# Reshaping a nanobody against a DUF6855 protein

The target is a DUF6855 domain-containing protein from Microbacteriaceae.

Target sequence: MTMGTRLDPWTLTTPAGDATYQAFIEGDELICELEGATLSYHARSIYDLHEWLVEQGEWVPLGAADEHTEAPQGSVEQFGRSDGNPVGGWFGLLVGQRGQFAVYLPPVLERLGLADLEHGEHAARVRAI

Starting nanobody: QVQLVESGGGLVQPGGSLRLSCVDSRSIFRYYIMNWYRQAPGKERELVAALDIVYGPKYADSVKGRFTISRDNAKNTVYLQMRDLKPEDTAVYYCNLKGYRPGYESPWGQGTQVTVSS

This is the structural model for those sequences.
């Protein structure tokens, strides 16, 4: 039960089921390889999201939104963007590399056994286990 | 009081197997780094295995290939599966659990004795 590597990455599915991507840890980065893009989040985001979900105690809306759209209040997306995070807003990612935190991080937590994640066209929520 | 409890030790012949368990009465969900140490009489405590849920397992050279660290979130338990045991593995085994935040680590438990008779 450990994260994938560049040579043996995980294949994950977005919560809505509309795409797959590869995920792995390299150095201090969680790399998500999408069709046509590569996203890189600080690996601590896995710990920070899980701790935040535990503190919520209930199902939390994903609130997925592209980086140009305001994230819904109280959502995983808003949490990921917060300047209050230990490594700063967007977990330090540059403009154009940010992606949708609420789309690509929750499946990682689910695969680790840390979260329950809704799936399907109307998937909207996640909670810590 | 939070108490970390190791168990599963015992007397075993060379080549045998044991599985050690480590339980925190609260929850291991907040511990992302799990360590097993051992200490033989007259020797320093040494790290045997570590599991970071993000970065994966690491092992001391002396046990690599024979020991496997794992966790079961449903049971709040960390395991050390020991195979092909040798007399030099005789020691008291301790687990130590750490969170990501400073100061988030378990106190030491009493340990569990593993004895591999020659």
């Amino acid at each position: 039960m450990t994260m994938g590597t560049r040579l043996d990455p995980w294949t994950l599915t977005t919560p809505a089921g509309d795409a797959t991507y590869q995920a792995f840890i390299e150095g201090d980065e969680l790399i998500c390889e999408l069709e046509g893009a590569t996203l890189s989040y600080h690996a601590r985001s896995i710990y920070d999201l899980h701790e935040w979900l535990v503190e919520q105690g209930e199902w939390v809306p994903l609130g997925a939104a592209d980086e140009h759209t305001e994230a819904p209040q109280g959502s995983v997306e808003q949490f990921g963007r917060s300047d209050g995070n230990p490594v700063g807003g967007w977990f330090g990612l540059l403009v154009g590399q940010r992606g949708q935190f609420a789309v690509y991080l929750p499946p990682v937590l689910e695969r680790l056994g840390l979260a329950d994640l809704e799936h399907g066209e109307h998937a909207a929520r996640v909670r810590a286990i | 009081q939070v108490q970390l409890v190791e168990s599963g030790g015992g007397l075993v012949q060379p080549g045998g197997s044991l599985r050690l368990s480590c339980v925190d009465s609260r929850s291991i969900f907040r511990y992302y780094i799990m360590n097993w140490y051992r200490q033989a009489p007259g020797k320093e405590r040494e790290l045997v295995a570590a599991l970071d849920i993000v970065y994966g397992p690491k092992y001391a050279d002396s046990v690599k290939g024979r020991f496997t660290i794992s966790r079961d979130n449903a049971k709040n338990t960390v395991y050390l599966q020991m195979r092909d045991l040798k007399p030099e593995d005789t020691a008291v085994y301790y687990c130590n659990l750490k969170g990501y935040r400073p100061g988030y680590e378990s106190p030491w438990g009493q340990g569990t004795q593993v004895t591999v008779s020659s």

All structures here are models, and every verdict on binding comes from a computed assessment of the interface, not a measurement.

## 1. Asp52Trp/Arg101Lys

In the starting nanobody, our first baseline, Asp52 in CDR2 hydrogen-bonds to target Tyr47, and Arg101 in CDR3 forms salt bridges with target Glu51 and Glu55. This mutant is a predicted loss.

It cannot be placed reliably on the target, so its contacts are unknown. Tryptophan may be too bulky, or lysine may lack arginine's reach despite keeping the charge.

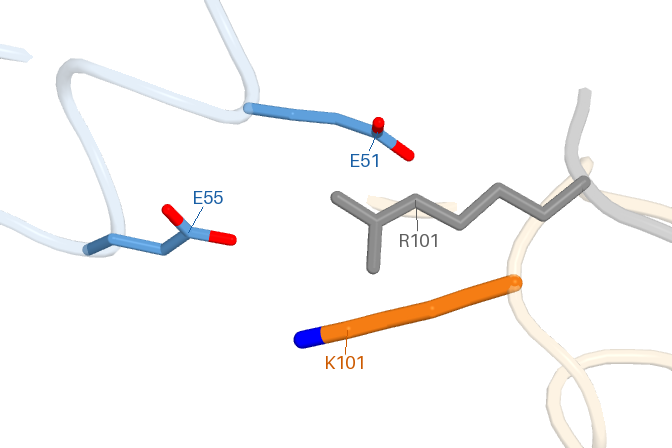
Arg101Lys is overlaid on the baseline pose beside target Glu51 and Glu55, with the old side chain gray, the new one orange and target residues blue. Each close-up shows one of several predicted models, with close polar atoms joined by dashes; only those that persist from model to model count as bonds in the text.

## 2. Tyr32Arg/Tyr100Gln

Tyr32 in CDR1 lies against target helix residues Tyr47, His50 and Glu51, and hydrogen-bonds to the histidine. Tyr100 in CDR3 also touches target Tyr47 and hydrogen-bonds to target Arg44. Replacing both gives a predicted loss.

No dependable binding mode emerges. Flexible polar side chains are probably poor substitutes for the rings around target Tyr47.

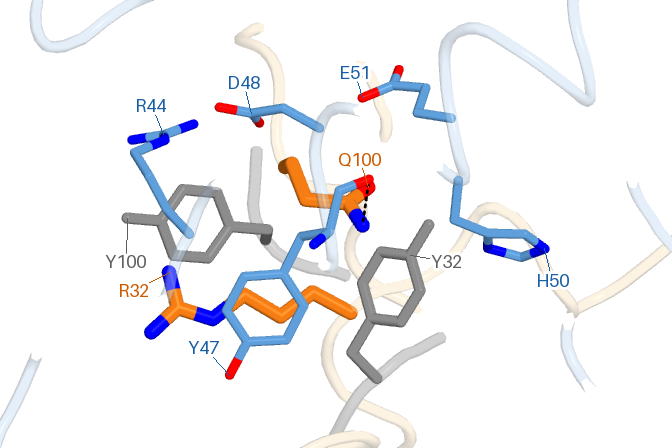
Tyr32Arg/Tyr100Gln is shown with target Arg44, Tyr47, His50 and Glu51.

## 3. Val54Ser/Gly56Leu

The binder's Val54, in CDR2, nestles against target Ile25, Ile46 and Tyr47, while Gly56 in the same loop grazes target Thr2. The result is a predicted loss.

The model is unsure where this mutant sits. Serine would cover the hydrophobic patch poorly, and leucine may crowd a loop that needs glycine.

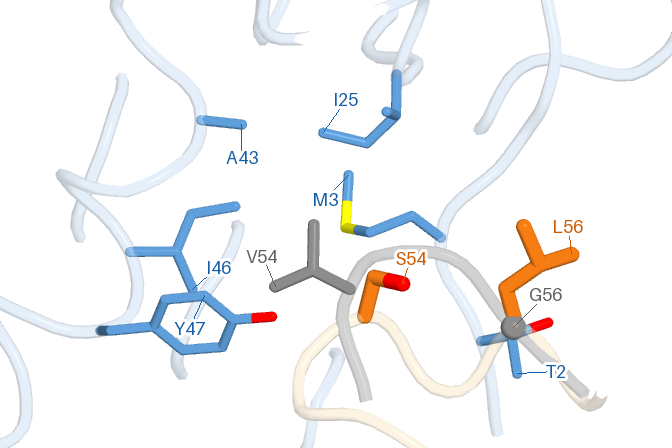
Val54Ser/Gly56Leu is laid onto the baseline pose near target Thr2, Ile25, Ile46 and Tyr47.

## 4. Tyr32Ile/Val54Thr

These mutations replace the binder's ring beside target Tyr47, His50 and Glu51, and its valine on the hydrophobic patch. Together they bring a predicted loss.

Again the placement is uncertain. Isoleucine cannot supply tyrosine's hydrogen bond, and threonine, though shaped like valine, puts a hydroxyl in greasy surroundings. Either could be responsible.

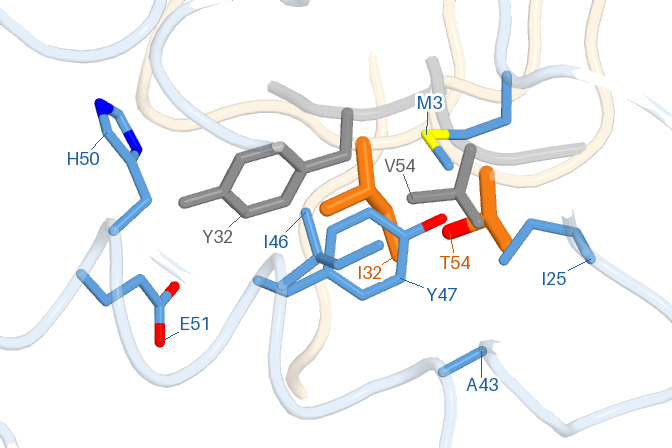
Tyr32Ile/Val54Thr is superimposed on the baseline pose with target Ile25, Ile46, Tyr47, His50 and Glu51.

## 5. Phe29Arg/Tyr104Ser

Phe29 in CDR1 rests on target Ile129, and Tyr104 in CDR3 has no consistent target contact. The pair yields a predicted gain and becomes the baseline.

Arg29 still touches target Ile129, adds target Leu114 and hydrogen-bonds to the backbone of target Gly113. Ser104 makes no lasting contact. Arginine plausibly suits these loops because its long stem can pack while its tip reaches a carbonyl, though neither mutation is tested alone.

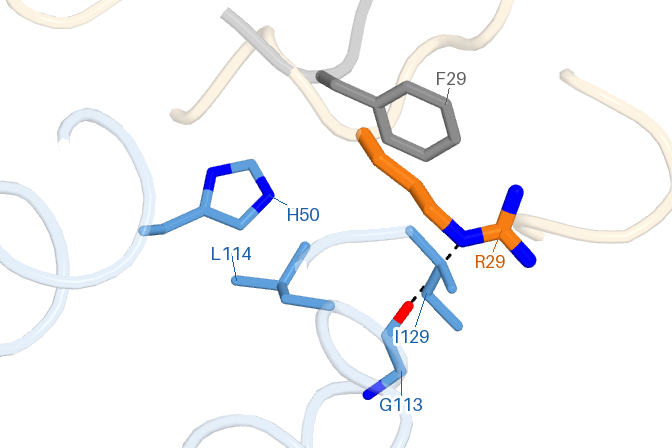
Phe29Arg appears with target His50, Gly113, Leu114 and Ile129.

## 6. Arg30Thr/Pro57Thr

Arg30 in CDR1 only brushes the target's His50 and Val54, and Pro57 in CDR2 has no regular partner on the target. A predicted gain follows, and both mutations carry forward.

Thr30 sits against the target's Glu51 and Val54, so a short, branched side chain may fit this helix better. Thr57 does not engage the target, but removing proline could help by letting the loop adjust.

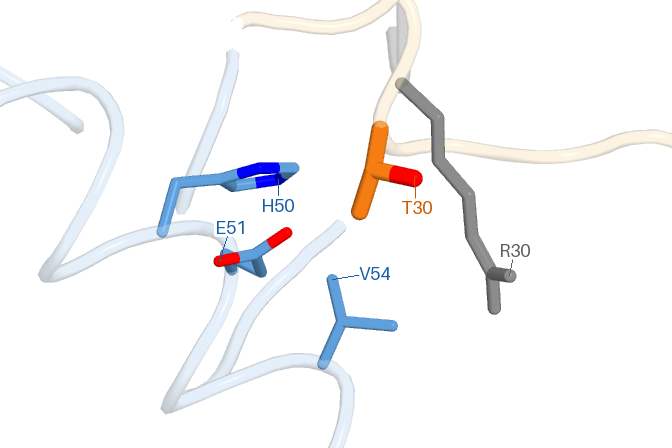
Arg30Thr is shown beside the target's His50, Glu51 and Val54.

## 7. Tyr100Ser/Pro102Glu

The binder's Tyr100 now leans on target Arg44 and Tyr47, while Pro102, also in CDR3, makes no persistent contact. This mutant takes over as the baseline with a predicted gain.

Ser100 keeps only the contact with target Tyr47, and Glu102 finds no stable partner. The contacts do not explain the improvement, but a ring at binder position 100 appears dispensable.

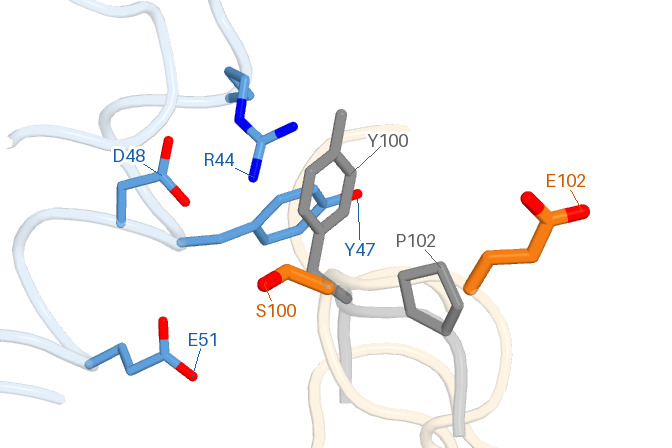
Tyr100Ser/Pro102Glu is drawn with target Arg44, Tyr47, Asp48 and Glu51.

## 8. Val54Met/Ser100Asp

The binder's Val54 covers target Ile25, Ile46 and Tyr47, and its Ser100 touches that same tyrosine. Changing them produces a predicted loss, so mutant 7 remains the baseline.

Met54 trades target Ile25 for Met3 and Ala43, and its backbone hydrogen-bonds to that of target Met3. Asp100 forms a salt bridge with target Arg44 but lies near target Asp48, where repulsion may offset the benefit. Elsewhere, binder Tyr55 switches its hydrogen bond from target Asp28 to the Gly27 backbone, and framework Asn73 loses its bond to the backbone of target Leu112. The new contacts may not repay what they displace.

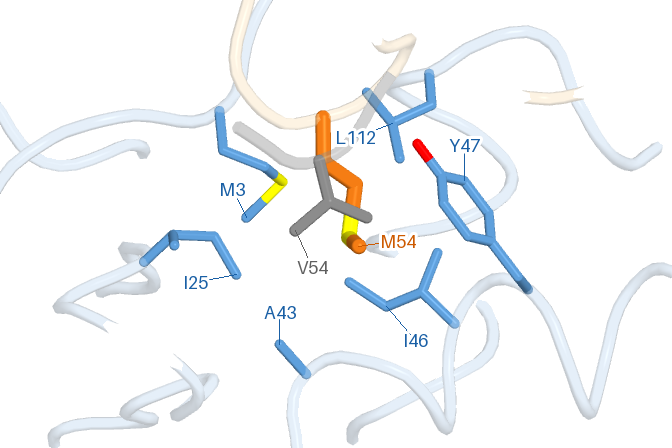
Val54Met is shown among target Met3, Ile25, Ala43, Ile46 and Tyr47.

## 9. Arg29Lys/Gly56Asn

In the current baseline, binder Arg29 lies along the target's Val54 and Ile129, and its hydrogen bond now goes to the Ile129 backbone. Binder Gly56 skims target Thr2. The predicted loss is large.

There is no trustworthy pose to inspect. Lysine may not reproduce arginine's hydrogen-bonding geometry, or binder position 56 may have no room for a side chain.

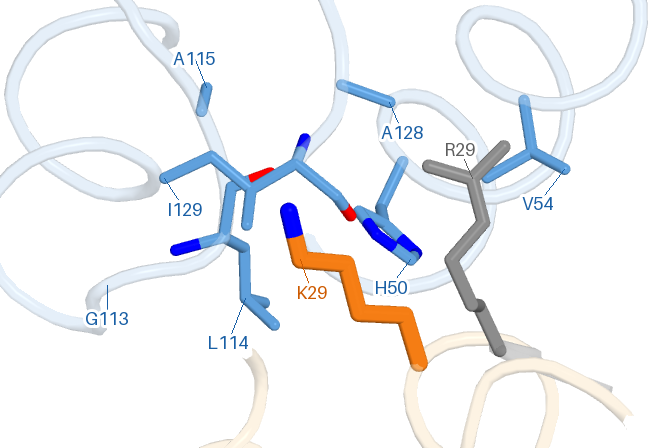
Arg29Lys is overlaid on the baseline pose near target His50, Val54, Leu114 and Ile129.

## 10. Asp52Phe/Tyr55Leu

In CDR2, Asp52 hydrogen-bonds to target Tyr47, while Tyr55 covers target Ile25 and hydrogen-bonds to target Asp28. This mutant suffers a large predicted loss.

The nanobody shifts, leaving Phe52 without a consistent contact and Leu55 just grazing target Thr2 and Ile25. Binder Ile53 comes off target Tyr47, and the framework Asn73 bond disappears. The two polar groups removed may have helped hold CDR2 in position.

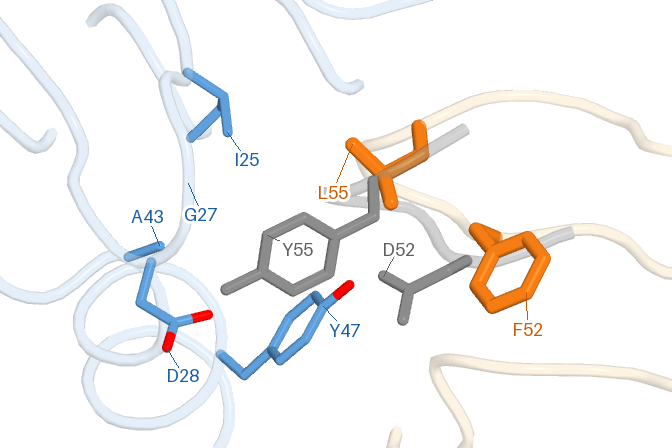
Asp52Phe/Tyr55Leu appears with target Ile25, Asp28 and Tyr47.

## 11. Asp52Glu/Ile53Val

Both binder residues meet target Tyr47, Asp52 through a hydrogen bond and Ile53 through packing. Lengthening one and shortening the other ends in a predicted loss.

Val53 preserves the packing, but Glu52 makes only a glancing contact. Binder Tyr55 switches partners and Asn73 loses its bond, as in mutant 8. With the charge unchanged, this suggests that aspartate's length matters.

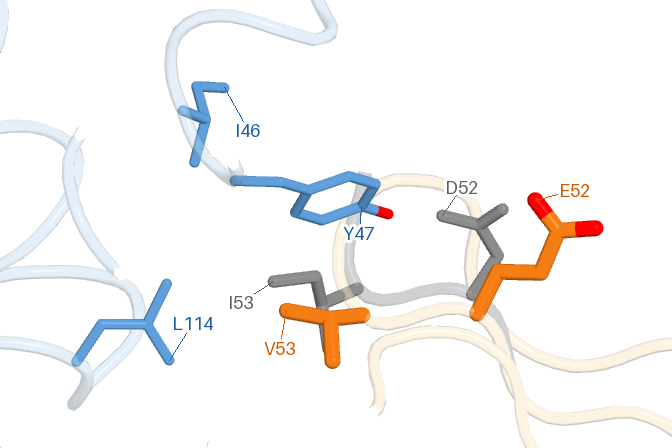
Asp52Glu/Ile53Val is drawn beside target Ile46, Tyr47 and Leu114.

## 12. Tyr32Ser/Val54Ile

Binder Tyr32 now rests on target Tyr47 and His50, hydrogen-bonding to that histidine and to the target backbone at Tyr47 and Glu51. Binder Val54 occupies its usual hydrophobic patch. A large predicted loss results.

Ser32 touches target Tyr47 and bonds to target Glu51 but gives up the histidine, while Ile54 exchanges target Ile25 for Met3. Binder Arg29 loses its hydrogen bond and Thr30 its packing, which hints that the tyrosine supports the placement of CDR1 as a whole. The larger isoleucine may also contribute.

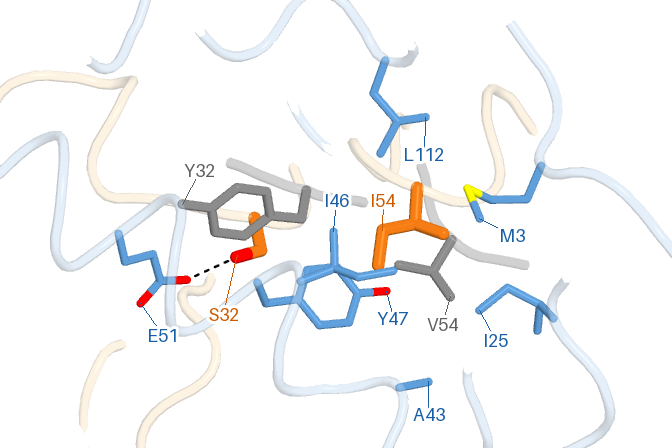
Tyr32Ser/Val54Ile is shown with target Met3, Ile25, Ile46, Tyr47 and Glu51.

## 13. Asp52Leu/Tyr55Phe

This pair removes the binder's carboxylate that bonds to target Tyr47 and the hydroxyl of the tyrosine that bonds to target Asp28. It comes out as a large predicted loss.

Phe55 packs against target Ile25 and Tyr47, while Leu52 hardly reaches the latter. Both hydrogen bonds are gone, along with that of framework Asn73. Keeping the ring is apparently not enough, which fits the reading of mutant 10.

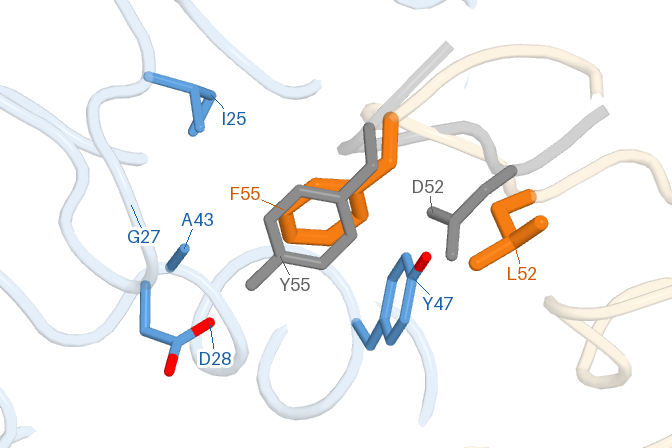
Asp52Leu/Tyr55Phe appears beside target Ile25, Asp28 and Tyr47.

## 14. Ile53Tyr/Tyr55Asn

Binder Ile53 contacts target Tyr47, and binder Tyr55 spans target Ile25 and Asp28. Against the baseline, the mutant shows a large predicted loss.

Tyr53 adds packing with target Leu114, and its backbone bonds to target Tyr47. Asn55, however, only brushes target Gly27, and the framework Asn73 bond is lost. Asparagine is probably too short to do tyrosine's job, although the extra bulk at binder position 53 could hurt too.

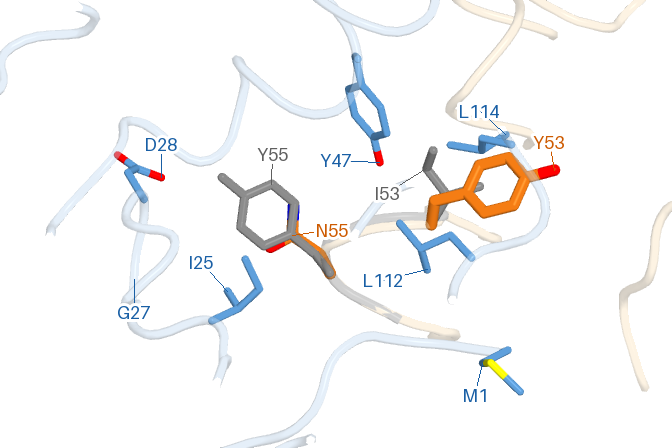
Ile53Tyr/Tyr55Asn is drawn with target Ile25, Gly27, Asp28, Tyr47 and Leu114.

## 15. Arg29Ala/Arg101Tyr

Binder Arg29 holds the target's Val54 and Ile129, and binder Arg101 forms a salt bridge with target Glu51. Replacing both arginines causes a large predicted loss.

Ala29 makes only faint contact with target His50, and Tyr101 has no lasting partner. Binder Ser100 picks up a hydrogen bond to target Glu51, while framework Asn73 again loses its own. The new bond likely cannot make up for the missing packing and charge pairing.

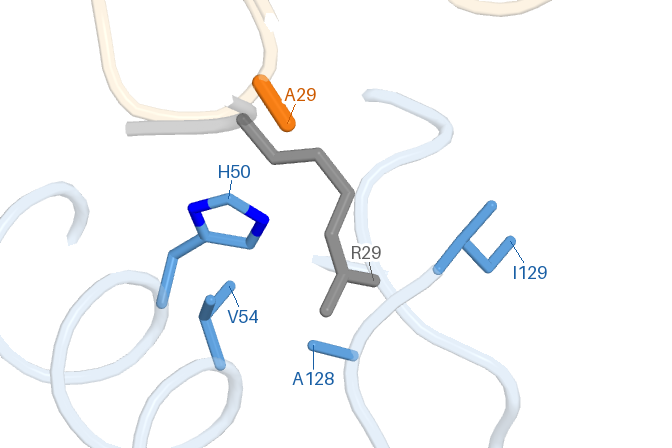
Arg29Ala is shown near target His50, Val54, Ala128 and Ile129.

## 16. Ile53Tyr/Gly56Ala

In CDR2, Ile53 lies against target Tyr47 and Gly56 lightly touches target Thr2. The outcome is a large predicted loss.

The mutant cannot be positioned with confidence. Every mutant replacing binder Gly56 shares that problem, whereas Ile53Tyr still allows a pose in mutant 14. The loop may therefore need glycine's small size or backbone freedom, though glycine is never changed alone.

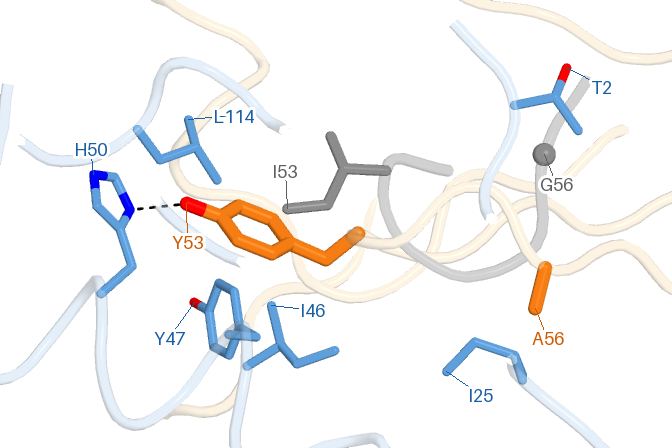
Ile53Tyr/Gly56Ala is laid onto the baseline pose with target Thr2, Ile25, Tyr47 and Leu114.

## The resulting design and what the target wants

The best design is mutant 7, carrying Phe29Arg/Arg30Thr/Pro57Thr/Tyr100Ser/Pro102Glu/Tyr104Ser. It is a large predicted gain over the start, and its interface is modelled with moderate confidence.

Final sequence: QVQLVESGGGLVQPGGSLRLSCVDSRSIRTYYIMNWYRQAPGKERELVAALDIVYGTKYADSVKGRFTISRDNAKNTVYLQMRDLKPEDTAVYYCNLKGSREGSESPWGQGTQVTVSS

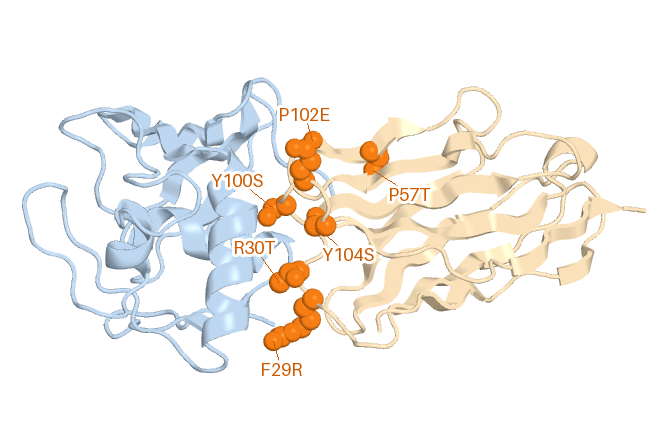
The final complex shows the target in pale blue, the binder in pale orange and side chains that differ from the start as orange spheres.

The predictions favor a binder that surrounds target Tyr47 with close packing and well-placed hydrogen bonds. Because the mutations come in pairs, preferences at single positions are inferences.

In CDR2, they favor the original residues: short, acidic Asp52 and aliphatic Ile53 against target Tyr47, compact Val54 on the hydrophobic patch, Tyr55 reaching target Ile25 and Asp28, and glycine at 56. In CDR1, they favor aromatic, hydrogen-bonding Tyr32 beside target His50, small Thr30 against the helix, and long Arg29 reaching target Ile129. In CDR3, serine suffices at 100, while Arg101 supplies a positive charge opposite target Glu51. The bond from framework Asn73 to target Leu112 is worth watching, since many losing mutants drop it.

The predictions disfavor hydrophobic replacements for binder Asp52 and Tyr55, polar or larger residues at binder position 54, added bulk at 53 or 56, and removal of the Tyr32 ring. An acid at binder position 100 also looks risky so close to target Asp48.